The target was an Aip3p/Bud6 N-terminal domain-containing protein from Agaricales: MYAQNPRTSASSSSSSSNHSAQWGKQNSPSDVSAAVHRLLLSTKQLQESLRLWSTGQLTETEVSDVYVTVGTDFNNVIRAFAYHRIDLTDIHSIPQDLRAVLEQCLSEDPSPEALATYMPGVRQVLFKLLKGLQTREAAWKAVKGTMMS

The starting antibody Fv, numbered sequentially along each chain, was: VH: EVQLVESGGGLVQPGGSLRLSCAASGFTFSEYDMNWVRQAPGKGLEWVGEIYSKANNYTTHYAESVKGRFTISRDDSKNSLYLQMNSLKTEDTAVYYCARVIFYIGPDGSEFWSMDPWGQGTTVTVSS VL: DIVMTQTPLSLSVTPGQPASISCKSSQSVEFFEGIDLLNWVLQKPGQSPQRLIYEASKRASGVPDRFSGSGSGTDFTLKISRVEAEDVGVYYCMQSLFGYTFGQGTKLEIK

The two are predicted to dock like this:
């Protein structure tokens, strides 16, 4: 799915300051809404990390760590939907598409110009992600309705 | 200034055809989904259809009332949106608006699938 | 298909008094239980529609703070704290989760 995805256990050095209080519960494969919410948050964090990189406030390594978090959150979304028999085949390439744009951006020296060049590509990938989620909303609500009745 | 300007409206007989245009300026047209919405005289707003941006393969969807008769297309090199209307009926008489779909997700906030701006509209009258 | 029902269909208000418009959807318009994709659109006399509120409660740029939106899921309300003459027009709610569906409209008049 994502060829460059490092192991999820690679979240070592910076973890001491800001670990999520949502640990454990949000890894449940059946918790679709929580998984989607977490993914939306990490995609916002990725965009902010690129902005901070462009001004010299974050390193390429720190941006890459956020990308790994996005990849983990994406996989959790895929698994959560799969538990309910809802496939997301049309957007399985999102982590690879995102990595491709990020590698191009981060190969440049940090600058606002580099950000302006590549951020549209990042947003296009995120747009594909959100459309894929949107088209599954009816199926998800039907599953929820059955569970609640 | 972000602007949308519709044109191509007019009087046409039932069974006829007409092509509407929407010229966009002040934003990167190719990055946005677009809608057509109509309003019959004295009536409310009715969604006609949509076309996605290039990133989503220009996918189109239509209201059931126009499916098979209307076709939405776009030319990103001309910043233009089109509505081809065939087999027109008297109930297609309306003012037709184009509207840009607002969508973004960013660190400071997000907007999901609202319409802004709307064009000024172009009038289509289908009558004998 | 999803149905959007507005009440009242017509509203006559003395200047300076509040107004309230209800919009109900036949299905929840909450995107994954986090974002209500419910919009309010104003069409002033002789003008094209303009965006007023998006995501149930967020005001579009340039919209006065006397306009407020609230609600979630299936039940939504637009409130105008003090109606002014420039607020005359037809108010439409619109859901944007399952395609795009408008309510019937509520005509606001000054009496």
């Amino acid at each position: 799915m994502y060829a460059q995805n490092p192991r999820t256990s690679a979240s070592s050095s910076s973890s001491s300051s800001n670990h999520s209080a949502q640990w454990g519960k949000q890894n449940s494969p059946s918790d679709v809404s929580a998984a989607v919410h977490r993914l939306l948050l990490s995609t916002k964090q990725l965009q902010e990390s690129l902005r901070l990189w462009s001004t010299g406030q974050l390193t390429e390594t720190e941006v890459s760590d956020v990308y790994v978090t996005v990849g983990t959150d994406f996989n959790n979304v895929i698994r959560a939907f799969a538990y309910h028999r809802i496939d997301l085949t049309d957007i399985h390439s999102i982590p690879q598409d995102l990595r491709a744009v990020l590698e191009q951006c981060l190969s440049e020296d940090p600058s606002p110009e580099a950000l302006a060049t590549y951020m549209p590509g990042v947003r296009q990938v995120l747009f594909k992600l959100l459309k894929g989620l949107q088209t599954r909303e009816a199926a998800w609500k039907a599953v929820k309705g059955t569970m609640m009745s | 200034e972000v602007q949308l300007v519709e044109s191509g409206g007019g009087l046409v007989q039932p069974g006829g055809s007409l092509r509407l245009s929407c010229a966009a300026s002040g934003f990167t047209f190719s990055e946005y989904d677009m809608n057509w919405v109509r309003q019959a005289p004295g009536k409310g707003l009715e969604w006609v259809g949509e076309i996605y941006s290039k990133a989503n393969n220009y996918t189109t969807h239509y209201a059931e009332s126009v499916k098979g008769r209307f076709t939405i297309s776009r030319d990103d090199s001309k910043n233009s949106l089109y509505l081809q209307m065939n087999s027109l009926k008297t109930e297609d008489t309306a003012v037709y608006y184009c509207a840009r779909v607002i969508f973004y997700i960013g660190p400071d906030g997000s907007e999901f699938w609202s319409m802004d701006p709307w064009g000024q509209g172009t009038t289509v009258t289908v009558s004998s | 298909d999803i149905v959007m029902t507005q009440t009242p269909l017509s509203l006559s208000v003395t200047p300076g008094q509040p107004a309230s418009i209800s919009c109900k959807s036949s299905q929840s318009v909450e995107f994954f239980e986090g974002i209500d994709l419910l919009n309010w659109v104003l069409q002033k006399p002789g003008q094209s529609p303009q965006r007023l509120i998006y995501e149930a409660s967020k005001r579009a740029s340039g919209v006065p703070d006397r306009f407020s939106g609230s609600g979630s899921g299936t039940d939504f309300t637009l409130k105008i704290s003090r109606v002014e003459a420039e607020d005359v027009g037809v108010y439409y709610c619109m859901q944007s989760l399952f395609g795009y569906t408008f309510g019937q409209g509520t005509k606001l008049e000054i009496k």

All structures and outcomes described here came from computational prediction, not from measurements of binding.

The first variant combined VH G106V with VL S96R. VH G106, in CDR-H3, had only grazed target K44 and Q47, and VL S96, in CDR-L3, had grazed target Q134. The pair was predicted to be very harmful relative to the starting design, which remained the reference. No reliable binding pose emerged. Larger side chains may not have fitted at these near-contacts, but neither swap could be blamed individually.

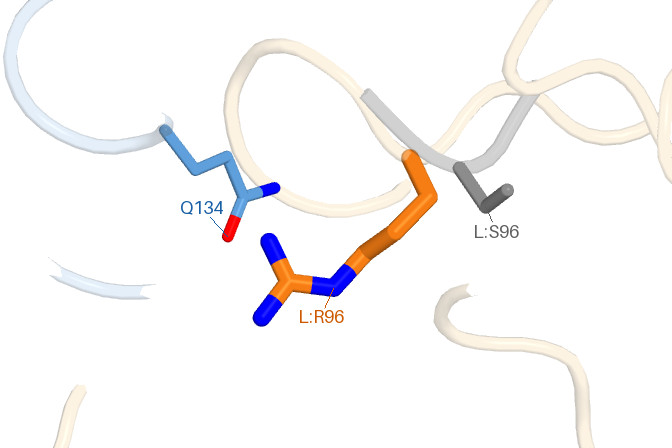
VL S96R beside target Q134, with the old side chain in gray, the new one in orange and the target in blue. In every panel, a dashed line is a polar contact in that particular model; the text counts only contacts that most of the models share.

VH Y52R replaced a CDR-H2 tyrosine that rested against target K131. This swap was predicted to diminish binding sharply, and the Fv could not be placed with confidence. Arginine probably brought a repelling positive charge to the lysine while removing the ring that had supported its hydrocarbon stem.

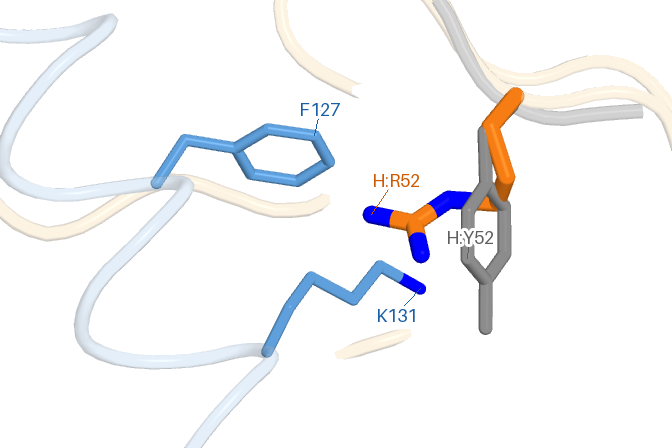
VH Y52R, overlaid on the reference pose, near target F127 and K131.

The next variant paired VL F32R with VL L97Y. VL F32, in CDR-L1, had nestled among target V32, V36, F81, L133, E137 and W140, with a backbone hydrogen bond to E137. VL L97, in CDR-L3, had touched target E137 and made a backbone hydrogen bond to Q134. The variant underperformed badly in silico, yielding no convincing complex. A charge in the largely hydrophobic pocket was a plausible cause, although the tyrosine may have contributed.

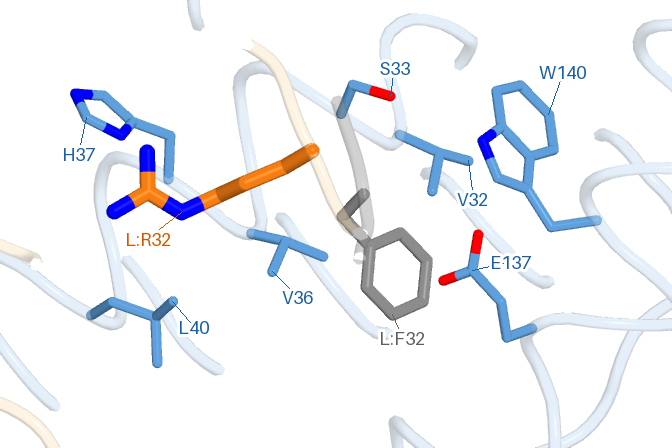
VL F32R, overlaid on the reference pose, among target V32, V36, E137 and W140.

VH A55R enlarged a CDR-H2 alanine that sat against target Q124. It was predicted to be highly harmful. The binding mode became uncertain, perhaps because a long, positive side chain could not fit where a methyl group had, close to target K128.

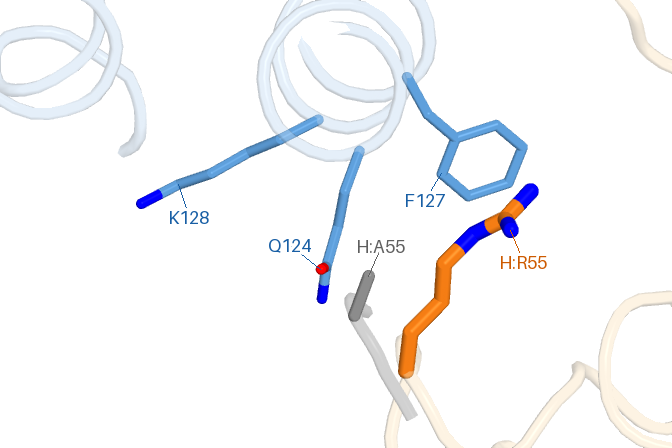
VH A55R with target Q124, F127 and K128.

VH W113Y exchanged one aromatic residue for another in CDR-H3, where the tryptophan had covered target L130 and Q134. Predicted binding was greatly diminished, and no dependable pose was found. The smaller, more polar tyrosine presumably could not cover this stretch of helix as the indole had.

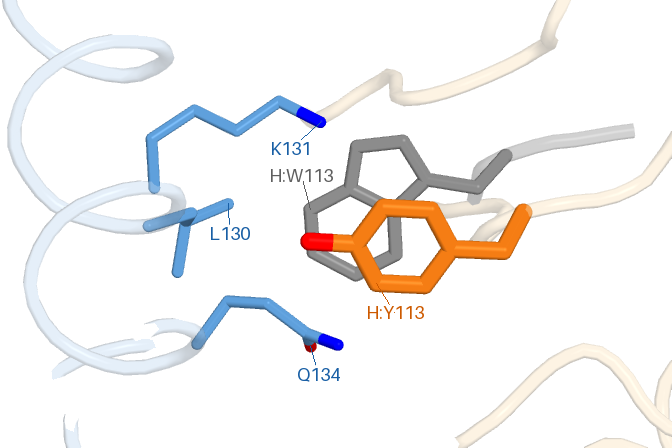
VH W113Y with target L130, K131 and Q134.

VH I105V came together with VL S28L. VH I105, in CDR-H3, had contacted target K44, L126 and L130 and made a backbone hydrogen bond to Q47, while VL S28, in CDR-L1, had scarcely reached target K141. In silico, the variant underperformed by a wide margin and lacked a trustworthy pose. Either thinner hydrophobic packing at VH 105 or a bulky nonpolar group at VL 28 could have been responsible.

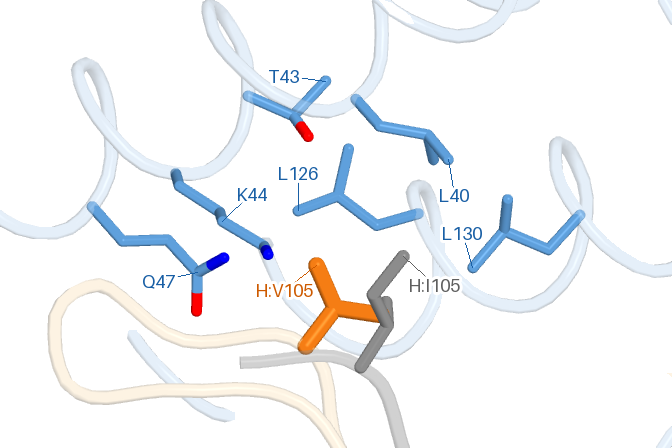
VH I105V among target K44, Q47, L126 and L130.

VL L97N changed only the leucine that lay against target E137 and made a backbone hydrogen bond to Q134. The swap was predicted to boost binding, and this variant became the reference. Asparagine kept the backbone bond and added a hydrogen bond to target E137, suggesting that an amide suited the acidic neighbor better than a hydrocarbon did. Nearby, VL S28 and VL F31 gained backbone hydrogen bonds to target K141 and H37, respectively, while VL F31 lost contact with target L133 and VL F98 with target A138.

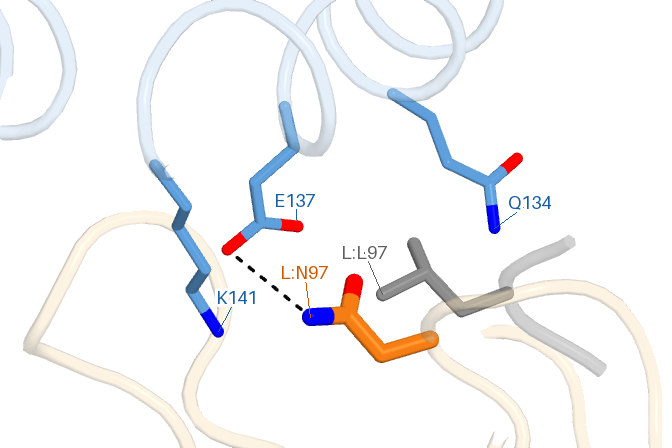
VL L97N with target Q134, E137 and K141.

VL N97G then replaced that asparagine, which was bonded to target Q134 and E137. The variant underperformed the new reference in silico, so VL N97 stayed. Glycine made neither bond and only brushed target E137. This supported a role for the amide, though a more flexible loop may also have mattered.

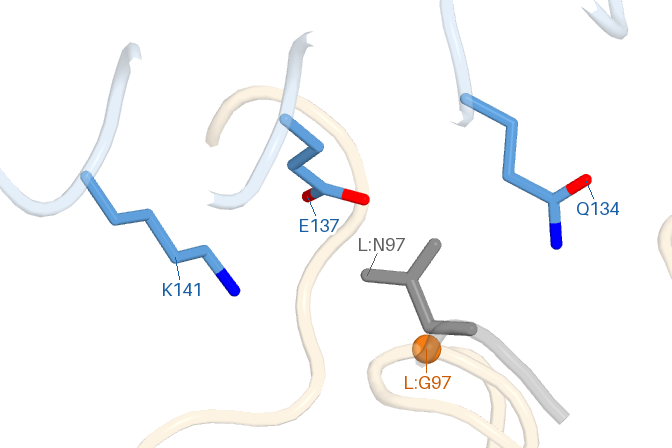
VL N97G with target Q134, E137 and K141.

VH I105W and VH P107H were introduced together in CDR-H3. In the reference, VH I105 touched target K44 and L130, with a backbone hydrogen bond to Q47, and VH P107 leaned on target Q47 and E48. The combination was predicted to be helpful, and both swaps entered the reference.

The tryptophan kept the backbone bond, spread across target L40, K44, L126, F127 and L130, and hydrogen-bonded to T43. The histidine retained proline's partners, reached target R51, and added a hydrogen bond to R123 and a backbone bond to Q47. VH G106 and VH G109 also gained backbone bonds to target K44, although VL F31 let go of target H37 and L130. Broader packing and extra polar contacts probably both counted, but their shares could not be separated.

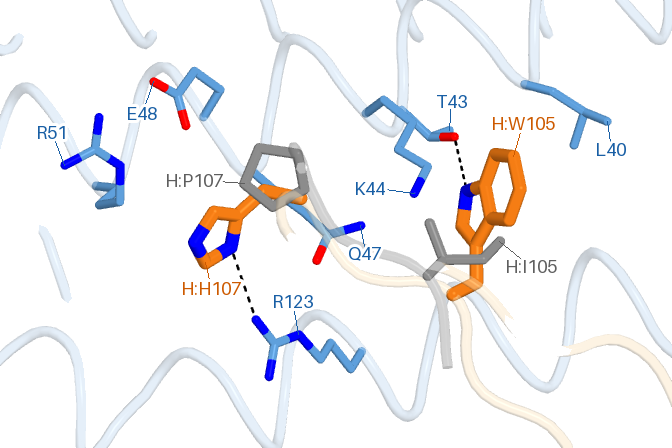
VH I105W and VH P107H with target L40, T43, K44, Q47, E48, R51 and R123.

Two glycines were replaced in the variant carrying VH G109A and VL G34N. The first had made a backbone hydrogen bond to target K44, and the second, in CDR-L1, had lain just within reach of target H37. Together they were predicted to diminish binding severely. VL N34 hydrogen-bonded to target H37 and the S33 backbone and packed against H37 and L40. However, VH A109 lost the K44 bond, VL F32 lost backbone bonds to target S33 and H37, and VH W113 came away from target L130. The new contacts apparently came at the expense of established ones, possibly because one or both loops needed glycine's backbone freedom.

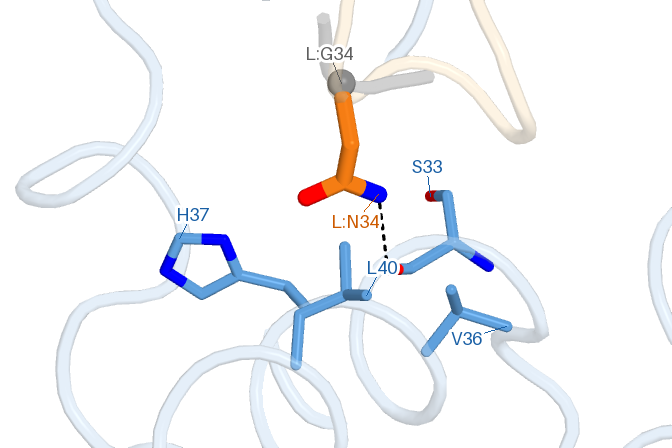
VL G34N with target S33, V36, H37 and L40, the previous binder overlaid on the new pose.

Another variant joined VH D33E to the reversion VH W105I. VH D33, in CDR-H1, had formed a salt bridge with target K131, while VH W105 had spanned the patch from target L40 and K44 to L126, F127 and L130. This variant outperformed the reference in silico and took its place, retaining VH H107 and VL N97.

The glutamate formed its salt bridge with target R123 instead, hydrogen-bonded to Q124 and lay against F127. Neighboring VH E31 gained contact with target P120 and backbone bonds to R123 and Q124, while VH Y104 released target R123. The restored isoleucine covered a smaller patch of target K44, Q47 and L126. Glutamate's longer reach may have anchored CDR-H1 around R123 and Q124, although neither swap was isolated. Tryptophan's broad packing was evidently dispensable in this setting.

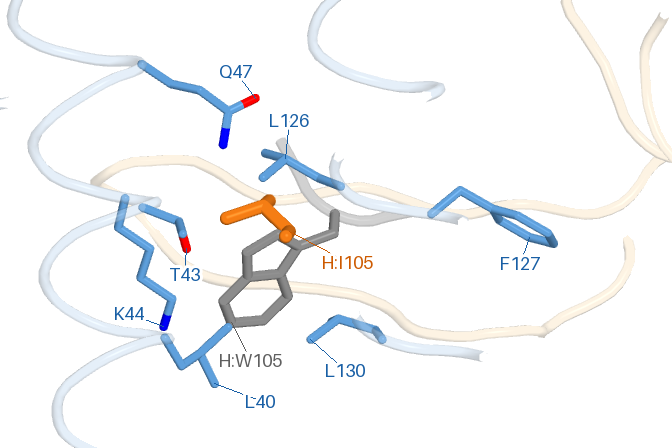
VH W105I among target L40, K44, Q47, L126, F127 and L130.

VH N56Y altered a CDR-H2 asparagine that hydrogen-bonded to both the side chain and backbone of target Q124. The swap was predicted to be strongly harmful. Tyrosine bonded to the backbones of target Q124 and K128 and packed against F127 and K128. Meanwhile, VH E31 lost its bonds to target R123 and Q124, and VH E33 lost its Q124 bond while gaining a salt bridge to target K131. The bulky ring seemed to have disrupted the polar network around Q124.

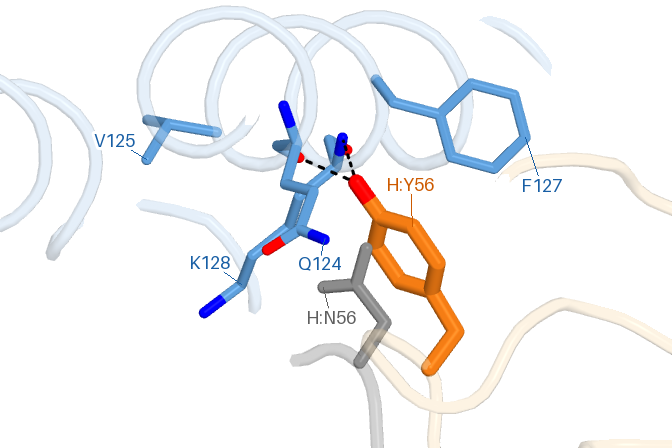
VH N56Y with target Q124, V125, F127 and K128.

VH E33D was tried alongside VH F103M. VH E33 had engaged target R123, Q124 and F127, and VH F103, in CDR-H3, had lain across target R123, L126, F127 and L130, with a backbone bond to R123. The variant underperformed heavily in silico. The pose shifted, with aspartate returning to target K131 and methionine contacting F127, L130 and K131. Despite some gains elsewhere, VH E31 lost its hold on target P120, R123 and Q124. Retreat from that patch was a likely cause, whether driven by the shorter acid, the missing ring or both.

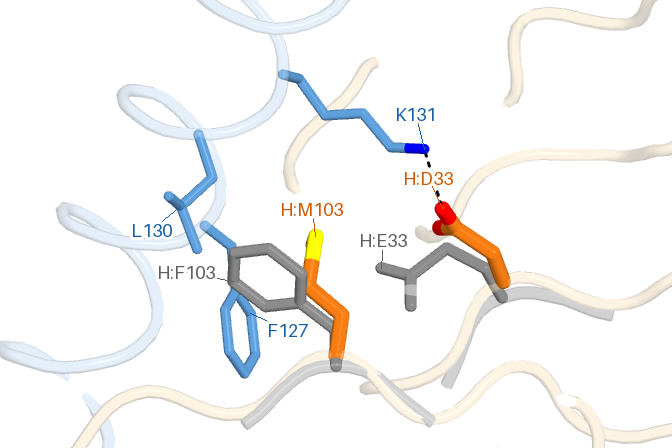
VH F103M and VH E33D with target F127, L130 and K131, the previous binder overlaid on the new pose.

VH E33Y and VL E30W each exchanged a glutamate for an aromatic residue. VH E33 had held target R123, Q124 and F127, and VL E30, in CDR-L1, had made a backbone hydrogen bond to target K141. The swaps were predicted to diminish binding drastically, leaving no well-defined complex. Both removed negative charge near basic target residues, which may explain the result, though added bulk could too.

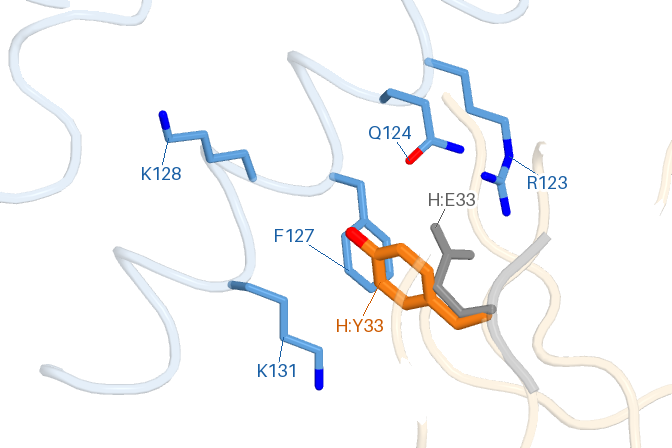
VH E33Y, overlaid on the reference pose, near target R123, Q124, F127 and K131.

VH F112Y added a hydroxyl to a CDR-H3 ring that touched target L40 and L130. It was predicted to be harmless but of no clear benefit, so the reference kept phenylalanine. Tyrosine held on to target L130 but not L40. Elsewhere, VL F31 picked up target V36 and VL E30 lost its bond to target K141. Keeping a ring against L130 was perhaps sufficient.

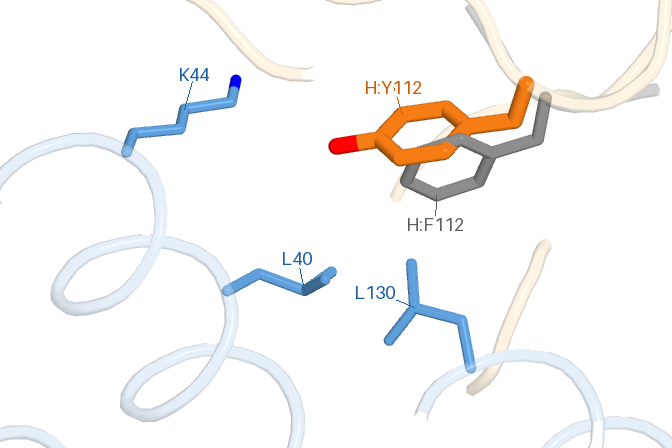
VH F112Y with target L40, K44 and L130.

VH S53G was combined with VH G109A. VH S53, in CDR-H2, had hydrogen-bonded to target Q124, whereas VH G109 had no persistent target contact in this reference. The pair was predicted to be very harmful. Neither new residue engaged the target consistently. VH E33 and VH N56 each lost a bond to target Q124, and VH E31 lost its bond to target R123, although VH Y104 gained contact with R123 and VH S110 with target K44. The serine may have supported the Q124 network, but VH G109A, present in both this and an earlier poor variant, was also suspect.

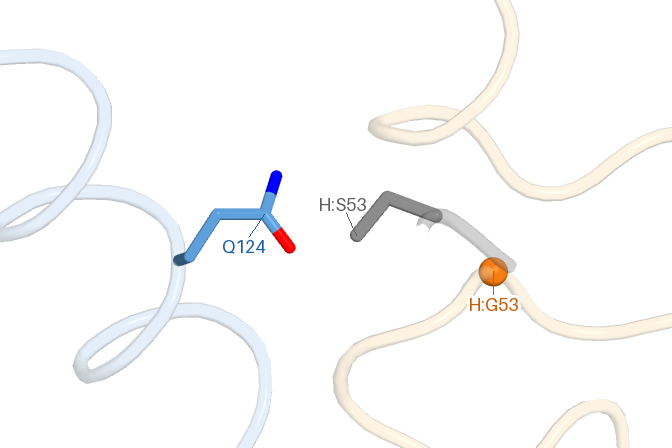
VH S53G beside target Q124.

The best design overall carried VH D33E, VH P107H and VL L97N. It far outperformed the starting Fv in silico, and its interface was predicted with confidence.

Its sequence was: VH: EVQLVESGGGLVQPGGSLRLSCAASGFTFSEYEMNWVRQAPGKGLEWVGEIYSKANNYTTHYAESVKGRFTISRDDSKNSLYLQMNSLKTEDTAVYYCARVIFYIGHDGSEFWSMDPWGQGTTVTVSS VL: DIVMTQTPLSLSVTPGQPASISCKSSQSVEFFEGIDLLNWVLQKPGQSPQRLIYEASKRASGVPDRFSGSGSGTDFTLKISRVEAEDVGVYYCMQSNFGYTFGQGTKLEIK

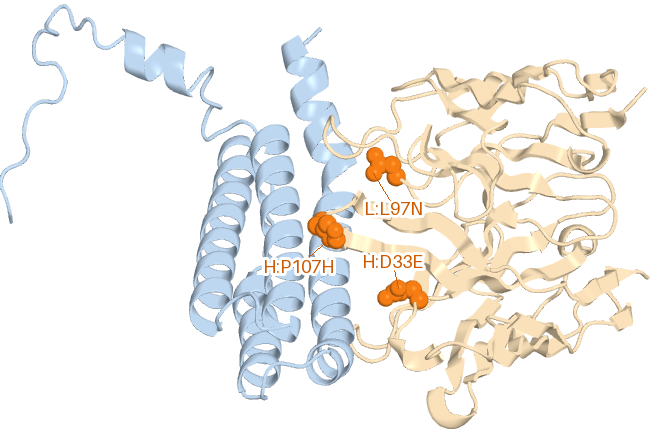
The final complex, with the target in pale blue, the Fv in pale orange and side chains that differ from the start as orange spheres.

The predictions favored a binder that covered the target's hydrophobic helical surface with large nonpolar side chains. VH F103, I105, F112 and W113 together covered target L40, L126, F127 and L130, with VH Y52 against target F127 and K131. VL F32 filled the pocket formed by target V32, V36, F81, L133 and W140. Tyrosine was tolerated at VH 112 but not at VH 113, and both isoleucine and tryptophan appeared at VH 105 in improved variants.

Around that core, the predictions favored polar side chains of the appropriate length. These were glutamate at VH 33 for target R123, serine and asparagine at VH 53 and 56 for target Q124, and asparagine at VL 97 for target E137, the only gain traced to a single swap. Histidine at VH 107 bonded to target E48, and VL E33 paired with target K144.

The predictions disfavored arginine at VH 52 or 55, tyrosine at VH 56 and glycine at VL 97. Paired swaps also argued, less directly, against replacing VL F32, VH F103 or the loop glycines at VH 106, VH 109 and VL 34. Once the network around target R123 and Q124 had formed, variants that loosened it fared much worse in silico, even when they gained contacts elsewhere.